The starting design is an 85-residue minibinder that lays its first helix across a tail assembly chaperone.

Target: MDFNAKYNSRAAAEAGAPMQILDPITGEPIMDGDKPCRVIVRGVASKSMQAKLRAKQKAAMMSKKAKGDDEEDEARVMEDVHMQLIEGAAPFVVGFENVERDGKPATVDDVEWFLDLTFPEMGVKEDKDGNTITDKDGSPVFEMKNSPFARQIGEFAGKQANFLGNAKSG

Starting design: SFEFPPDLSNRQRMIIPAIIELVRFIFNIGLPINENLLPPEVNEYLESALERYRERNRERGIPAGTFTDEDEQELKDLLVELARR

Predicted starting complex, target first:
Amino acid sequence: MDFNAKYNSRAAAEAGAPMQILDPITGEPIMDGDKPCRVIVRGVASKSMQAKLRAKQKAAMMSKKAKGDDEEDEARVMEDVHMQLIEGAAPFVVGFENVERDGKPATVDDVEWFLDLTFPEMGVKEDKDGNTITDKDGSPVFEMKNSPFARQIGEFAGKQANFLGNAKSG
Amino acid sequence: SFEFPPDLSNRQRMIIPAIIELVRFIFNIGLPINENLLPPEVNEYLESALERYRERNRERGIPAGTFTDEDEQELKDLLVELARR
């Protein structure tokens, strides 16, 4: 067994592997006819990714000047969560397959546009029968109801198995 | 900086799982928690919890970035407890 061909996950993580894009609500593969829509994603073992992640960001986004009532505070927090997911995921993207923006193939310059298409949506957790799941106090339990593209990228990039053997489709 | 709400309404209870999803993402990719994401005392508890979860993954032989249902529930309980102080 050639261990370099099978287990050199760092080199594969640097090159990137294709991630099948899933519908954020249904979880079904997003297709263009018979062609899968994919994002080419670097893995966390990539040296260039480690350098980029260390170079990011500032707490300034968390100390925004926003003021307001509780609803404004909640909306601001959700927007901050969304923006941090985008900032975290964007450096992992090195390309697209079968993804277009305004009729043109998407490139890495379109990553933030792509990630901004799907906002995290929170909702009430339900059991198999559609009944609201509650905590000990009788209050509803909330969860993220969708899978934003940034979340899909983070989960993909963190799994070494997606990058083994120059992985076919992660 | 973000401050943890002192009272928990139904809408405010939505914020905790949103923070957990962000922490899951950060944990999956192996980044440290942004020091200005939450109040300093909350960040300290979160970092201790995440280090415990990484050690637990190592002991179990599963990938370091795996955020289990057990991890999620423990983190949720921690954030609720901190919110009630």

Along that helix, the binder's Met14, Ala18, Leu22, Phe25 and Ile29 follow a largely hydrophobic strip of the target, from Phe142 and Met122 past Leu85 to Phe92. The binder's Arg11, Arg13 and Glu21 form salt bridges with the target's Glu74, Asp135 and Arg151, respectively. All structures here are computational predictions, and each outcome is calculated from the modelled interface rather than measured.

## E21K and N36F

Swapping in E21K and N36F leaves predicted affinity about the same, so the starting design stays. The binder's Lys21 still touches target Met144, but the salt bridge to Arg151 becomes a meeting of positive charges. The binder shifts, and its Phe36 finds target Gln84. Either the bridge matters little or new packing offsets its loss.

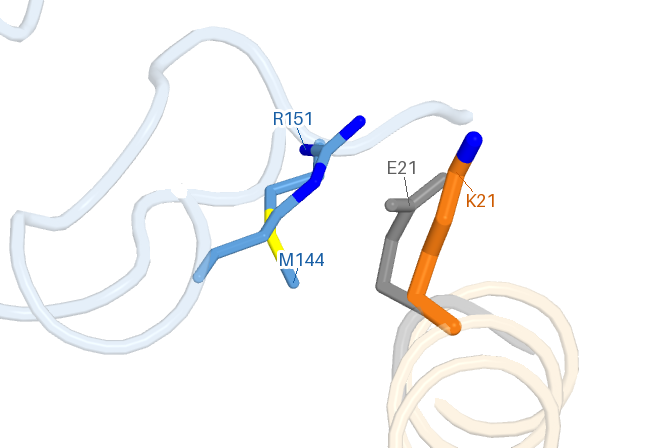
E21K beside Met144 and Arg151, with the old side chain gray, the new one orange and target residues blue. Here and below, any dashes link polar atoms that lie close in one sampled model; the text goes by what most predictions agree on, which may be fewer bonds.

## E21W and L31Q

With E21W and L31Q, predicted affinity increases. The binder's Trp21 gives up the salt bridge and spreads across the target's Val81, Leu85, Pro120, Met144, Pro148 and Arg151. Binder position 31 leaves target Leu53 and only grazes Gly88. The large ring filling a mostly hydrophobic pocket is the likelier cause, though neither swap is tested alone. Both carry forward.

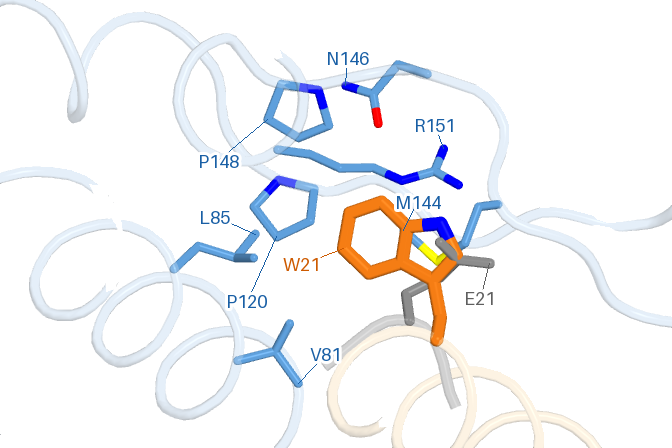
E21W among target residues including Val81, Leu85, Pro120, Met144 and Arg151.

## R11V and I15T

The R11V and I15T variant has lower predicted affinity than the best design so far and is dropped. Valine cannot make the hydrogen bond from binder Arg11 to the backbone of target Glu71. Binder Thr15 still meets target Val77, but probably suits it less well than the more hydrophobic isoleucine.

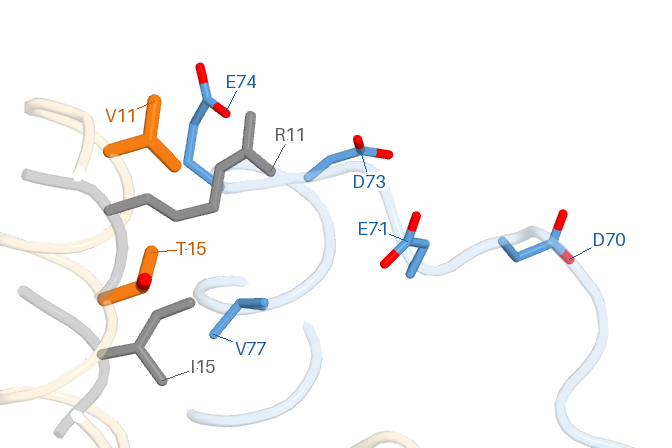
R11V and I15T near the target's Glu71, Glu74 and Val77.

## L37I and L38T

Predicted affinity decreases with L37I and L38T, and neither is kept. Binder Ile37 sits closer to the target's Asp80 and Gln84, while position 38 makes no lasting contact either way. Farther off, binder Trp21 loses the target's Val81, Pro120 and Pro148, suggesting that this loop influences how the helix sits.

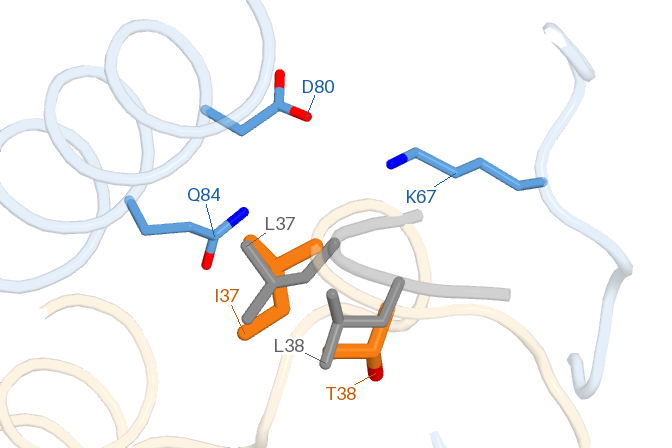
L37I and L38T near the target's Lys67, Asp80 and Gln84, with the old binder overlaid on the new pose.

## R11Y and I15Y

Two tyrosines, R11Y and I15Y, lower predicted affinity. Binder Tyr11 lacks arginine's hydrogen bond and merely brushes target Ala75. Binder Tyr15 rests against the target's Glu74 and Met78 instead of Val77. The rings seem poor substitutes for what is lost, and the variant is set aside.

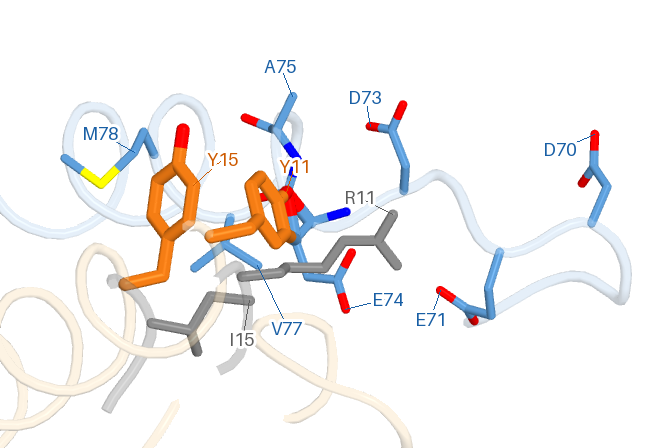
R11Y and I15Y with the target's Glu71, Glu74, Ala75, Val77 and Met78.

## E3K and L37T

Combining E3K with L37T makes predicted affinity much lower, so both are discarded. Binder Lys3 reaches target Asp137, and binder Thr37 skims the target's Met61 and Gln84. The binder repositions, its Pro6 leaving target Asp137 and its Trp21 leaving target Val81. These modest changes do not explain so large a drop.

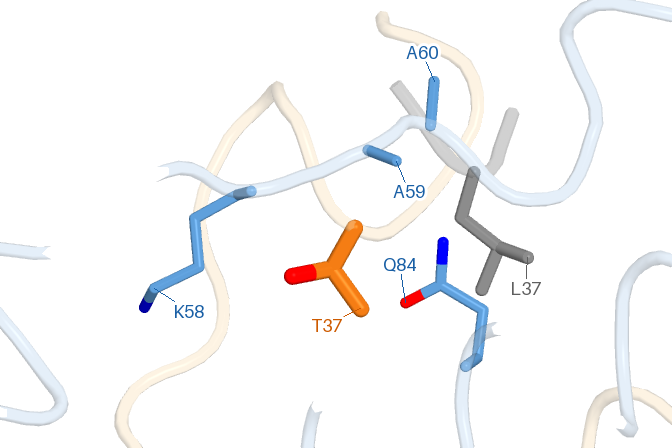
L37T near the target's Lys58, Ala59, Ala60 and Gln84, with the old binder superimposed on the new pose.

## I15L and N28L

Predicted affinity decreases sharply with I15L and N28L, which are not retained. Binder Leu15 keeps target Val77 and adds Glu74 and Met78. Binder Leu28 touches target Gly158 but cannot reproduce asparagine's hydrogen bond to the Gly154 backbone. That bond may steady the helix, since binder Trp21 also loses part of its pocket, though either swap could be responsible.

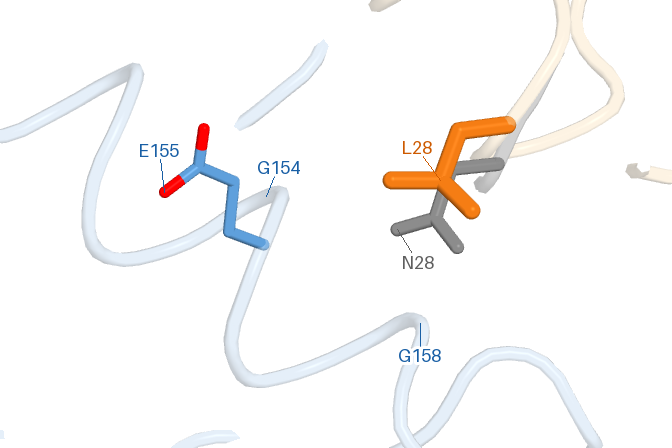
N28L beside the target's Gly154, Glu155 and Gly158.

## L22R

On its own, L22R gives far lower predicted affinity. Binder Leu22 lies against the target's Val81, Gln84 and Leu85, whereas the arginine variant cannot be placed reliably. Forcing a long, charged side chain into this mostly nonpolar patch is probably costly. Leucine stays.

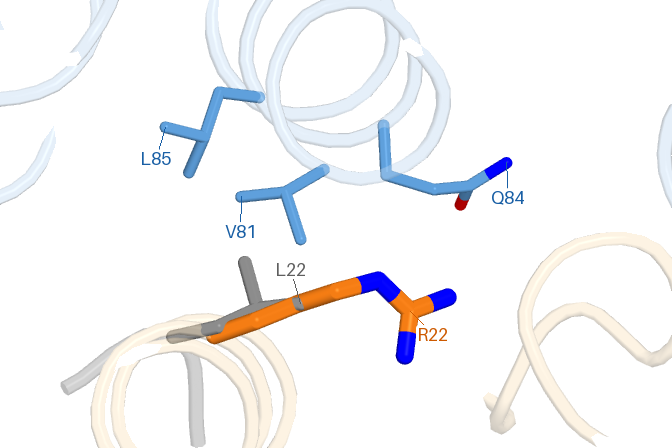
L22R with the target's Val81, Gln84 and Leu85.

## W21Y and N34D

For W21Y with N34D, predicted affinity is lower. Binder Tyr21 gains a hydrogen bond to target Arg151 but no longer reaches Val81, Pro120 or Pro148. The binder moves, and its Asp34 loses asparagine's contact with target Gln84. The smaller ring may underfill the pocket, although both swaps could contribute. Neither is adopted.

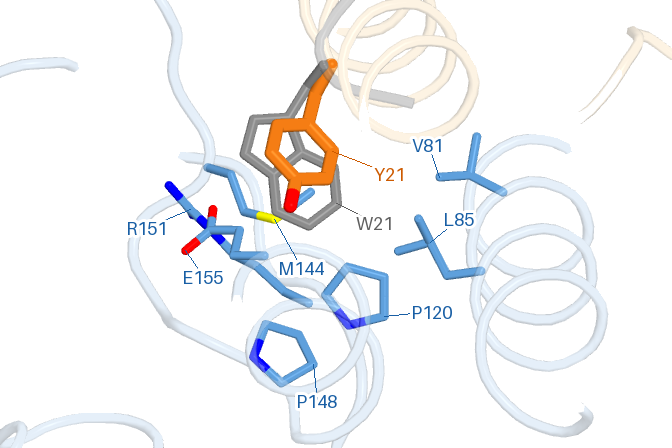
W21Y among target residues including Leu85, Pro120, Met144 and Arg151.

## P6N and N28H

The pair P6N and N28H decreases predicted affinity, leaving the best design so far unchanged. Binder position 6 lets go of target Asp137, and binder His28 trades the hydrogen bond with target Gly154 for contact with Gly158. As in the N28L variant, binder Trp21 loses some packing, consistent with a steadying role for Asn28.

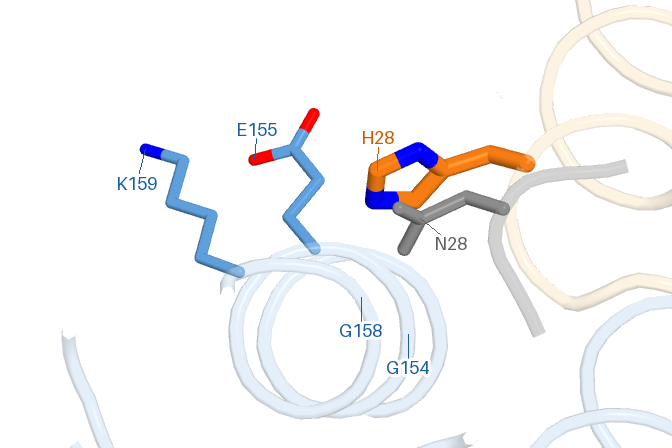
N28H near the target's Gly154, Glu155, Gly158 and Lys159.

## M14F and N34Q

Predicted affinity is higher with M14F and N34Q, and both join the best design so far. Binder Phe14 keeps methionine's contacts with the target's Glu74, Met122 and Phe142 and adds Met78. Binder Gln34 turns simple contact with target Gln84 into a hydrogen bond. Aromatic rings generally sit well among methionines, but the gain could come from either swap.

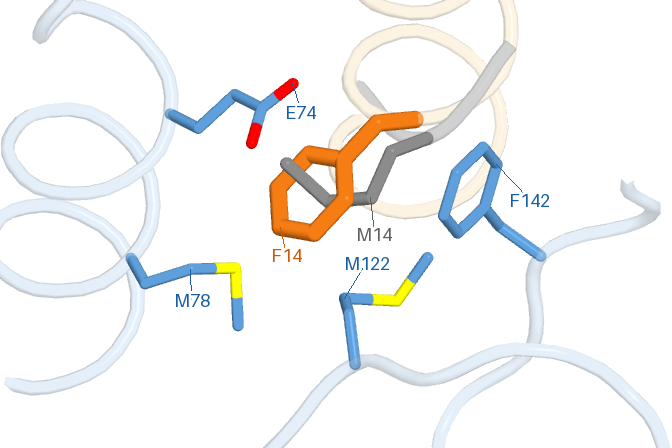
M14F among the target's Glu74, Met78, Met122 and Phe142.

## Q34P

The single swap Q34P increases predicted affinity and is carried forward. Binder Pro34 gives up the hydrogen bond to target Gln84 and settles against Leu53 and Ala55. Binder Gln31 now hydrogen-bonds to the backbone of target Ala51, and binder Ile19 meets target Met61. Proline restricts the backbone, which may shape the binder's loop to fit this loop of the target.

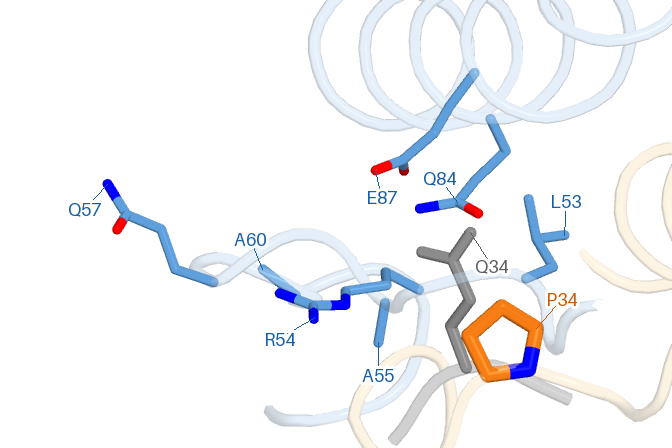
Q34P with target residues including Leu53, Ala55 and Gln84.

## P17K and A18E

Introducing P17K and A18E decreases predicted affinity steeply, and the variant is dropped. No dependable bound arrangement emerges. Beforehand, binder Pro17 rests on target Met122, and binder Ala18 lightly touches hydrophobic target residues including Val77, Met78 and Val81. That surface probably has little tolerance for larger, charged side chains.

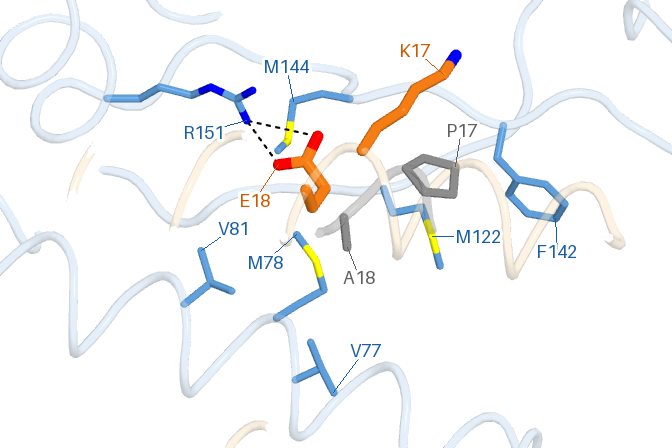
P17K and A18E near the target's Val77, Met78, Val81, Met122 and Phe142.

## P34Y and P39M

With P34Y and P39M, predicted affinity is lower, so both prolines stay. Binder Tyr34 leaves the target's Leu53 and Ala55 for a glancing touch on Ala60, and binder position 39 loses target Met62. The binder also shifts, perhaps because its loop has become more flexible.

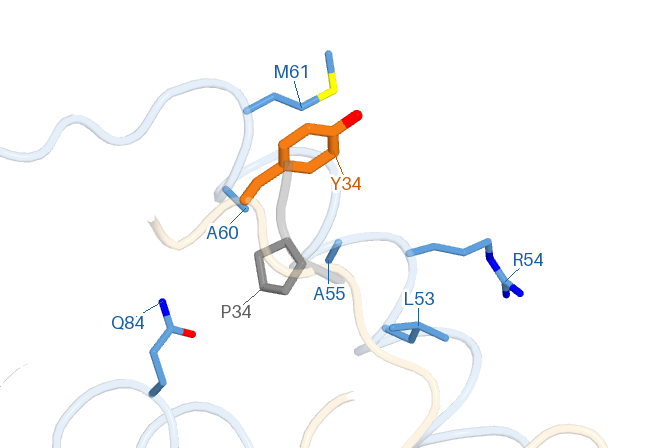
P34Y near the target's Leu53, Ala55 and Ala60.

## I15K

The I15K variant has much lower predicted affinity and is not kept. Binder Lys15 still touches target Val77, but the binder moves: its Arg11 loses target Ala66, and its Ile19 loses the target's Met61 and Met62. A charge here likely disturbs the surrounding hydrophobic packing.

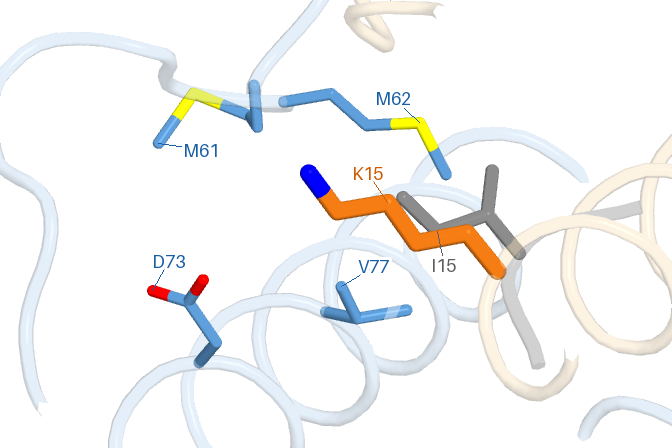
I15K among the target's Met61, Met62, Asp73 and Val77.

## What this target wants

The best design overall carries M14F, E21W, L31Q and N34P, the last by way of glutamine. Its predicted affinity is far higher than the starting design's, and its interface is modelled with confidence.

Final design: SFEFPPDLSNRQRFIIPAIIWLVRFIFNIGQPIPENLLPPEVNEYLESALERYRERNRERGIPAGTFTDEDEQELKDLLVELARR

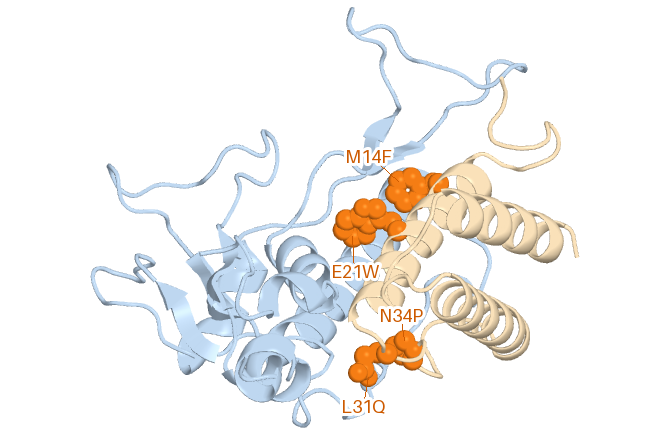
The final complex, with the target pale blue, the binder pale orange and side chains that differ from the start as orange spheres.

The predictions favor a hydrophobic helix face with large aromatic anchors: binder Phe14 against the target's Met78, Met122 and Phe142, and binder Trp21 in the target pocket around Leu85, Pro120 and Met144. Each arrives with a second swap, so their individual shares remain uncertain. The binder's Ile15 and Leu22 are favored over charged replacements, while its Phe25 and Ile29, never varied, extend the nonpolar face.

Around that core, the models favor keeping polar partners: binder Arg11 and Arg13 pair with target aspartates, and both variants that replace binder Asn28 have lower predicted affinity. In the following loop, proline at binder position 34 suits the target's Leu53 and Ala55.

Above all, the predictions argue against positive charge at binder positions 15 and 22, and against charging 17 and 18 together. More tentatively, they disfavor shrinking Trp21, replacing Leu37 or removing the prolines at 34 and 39.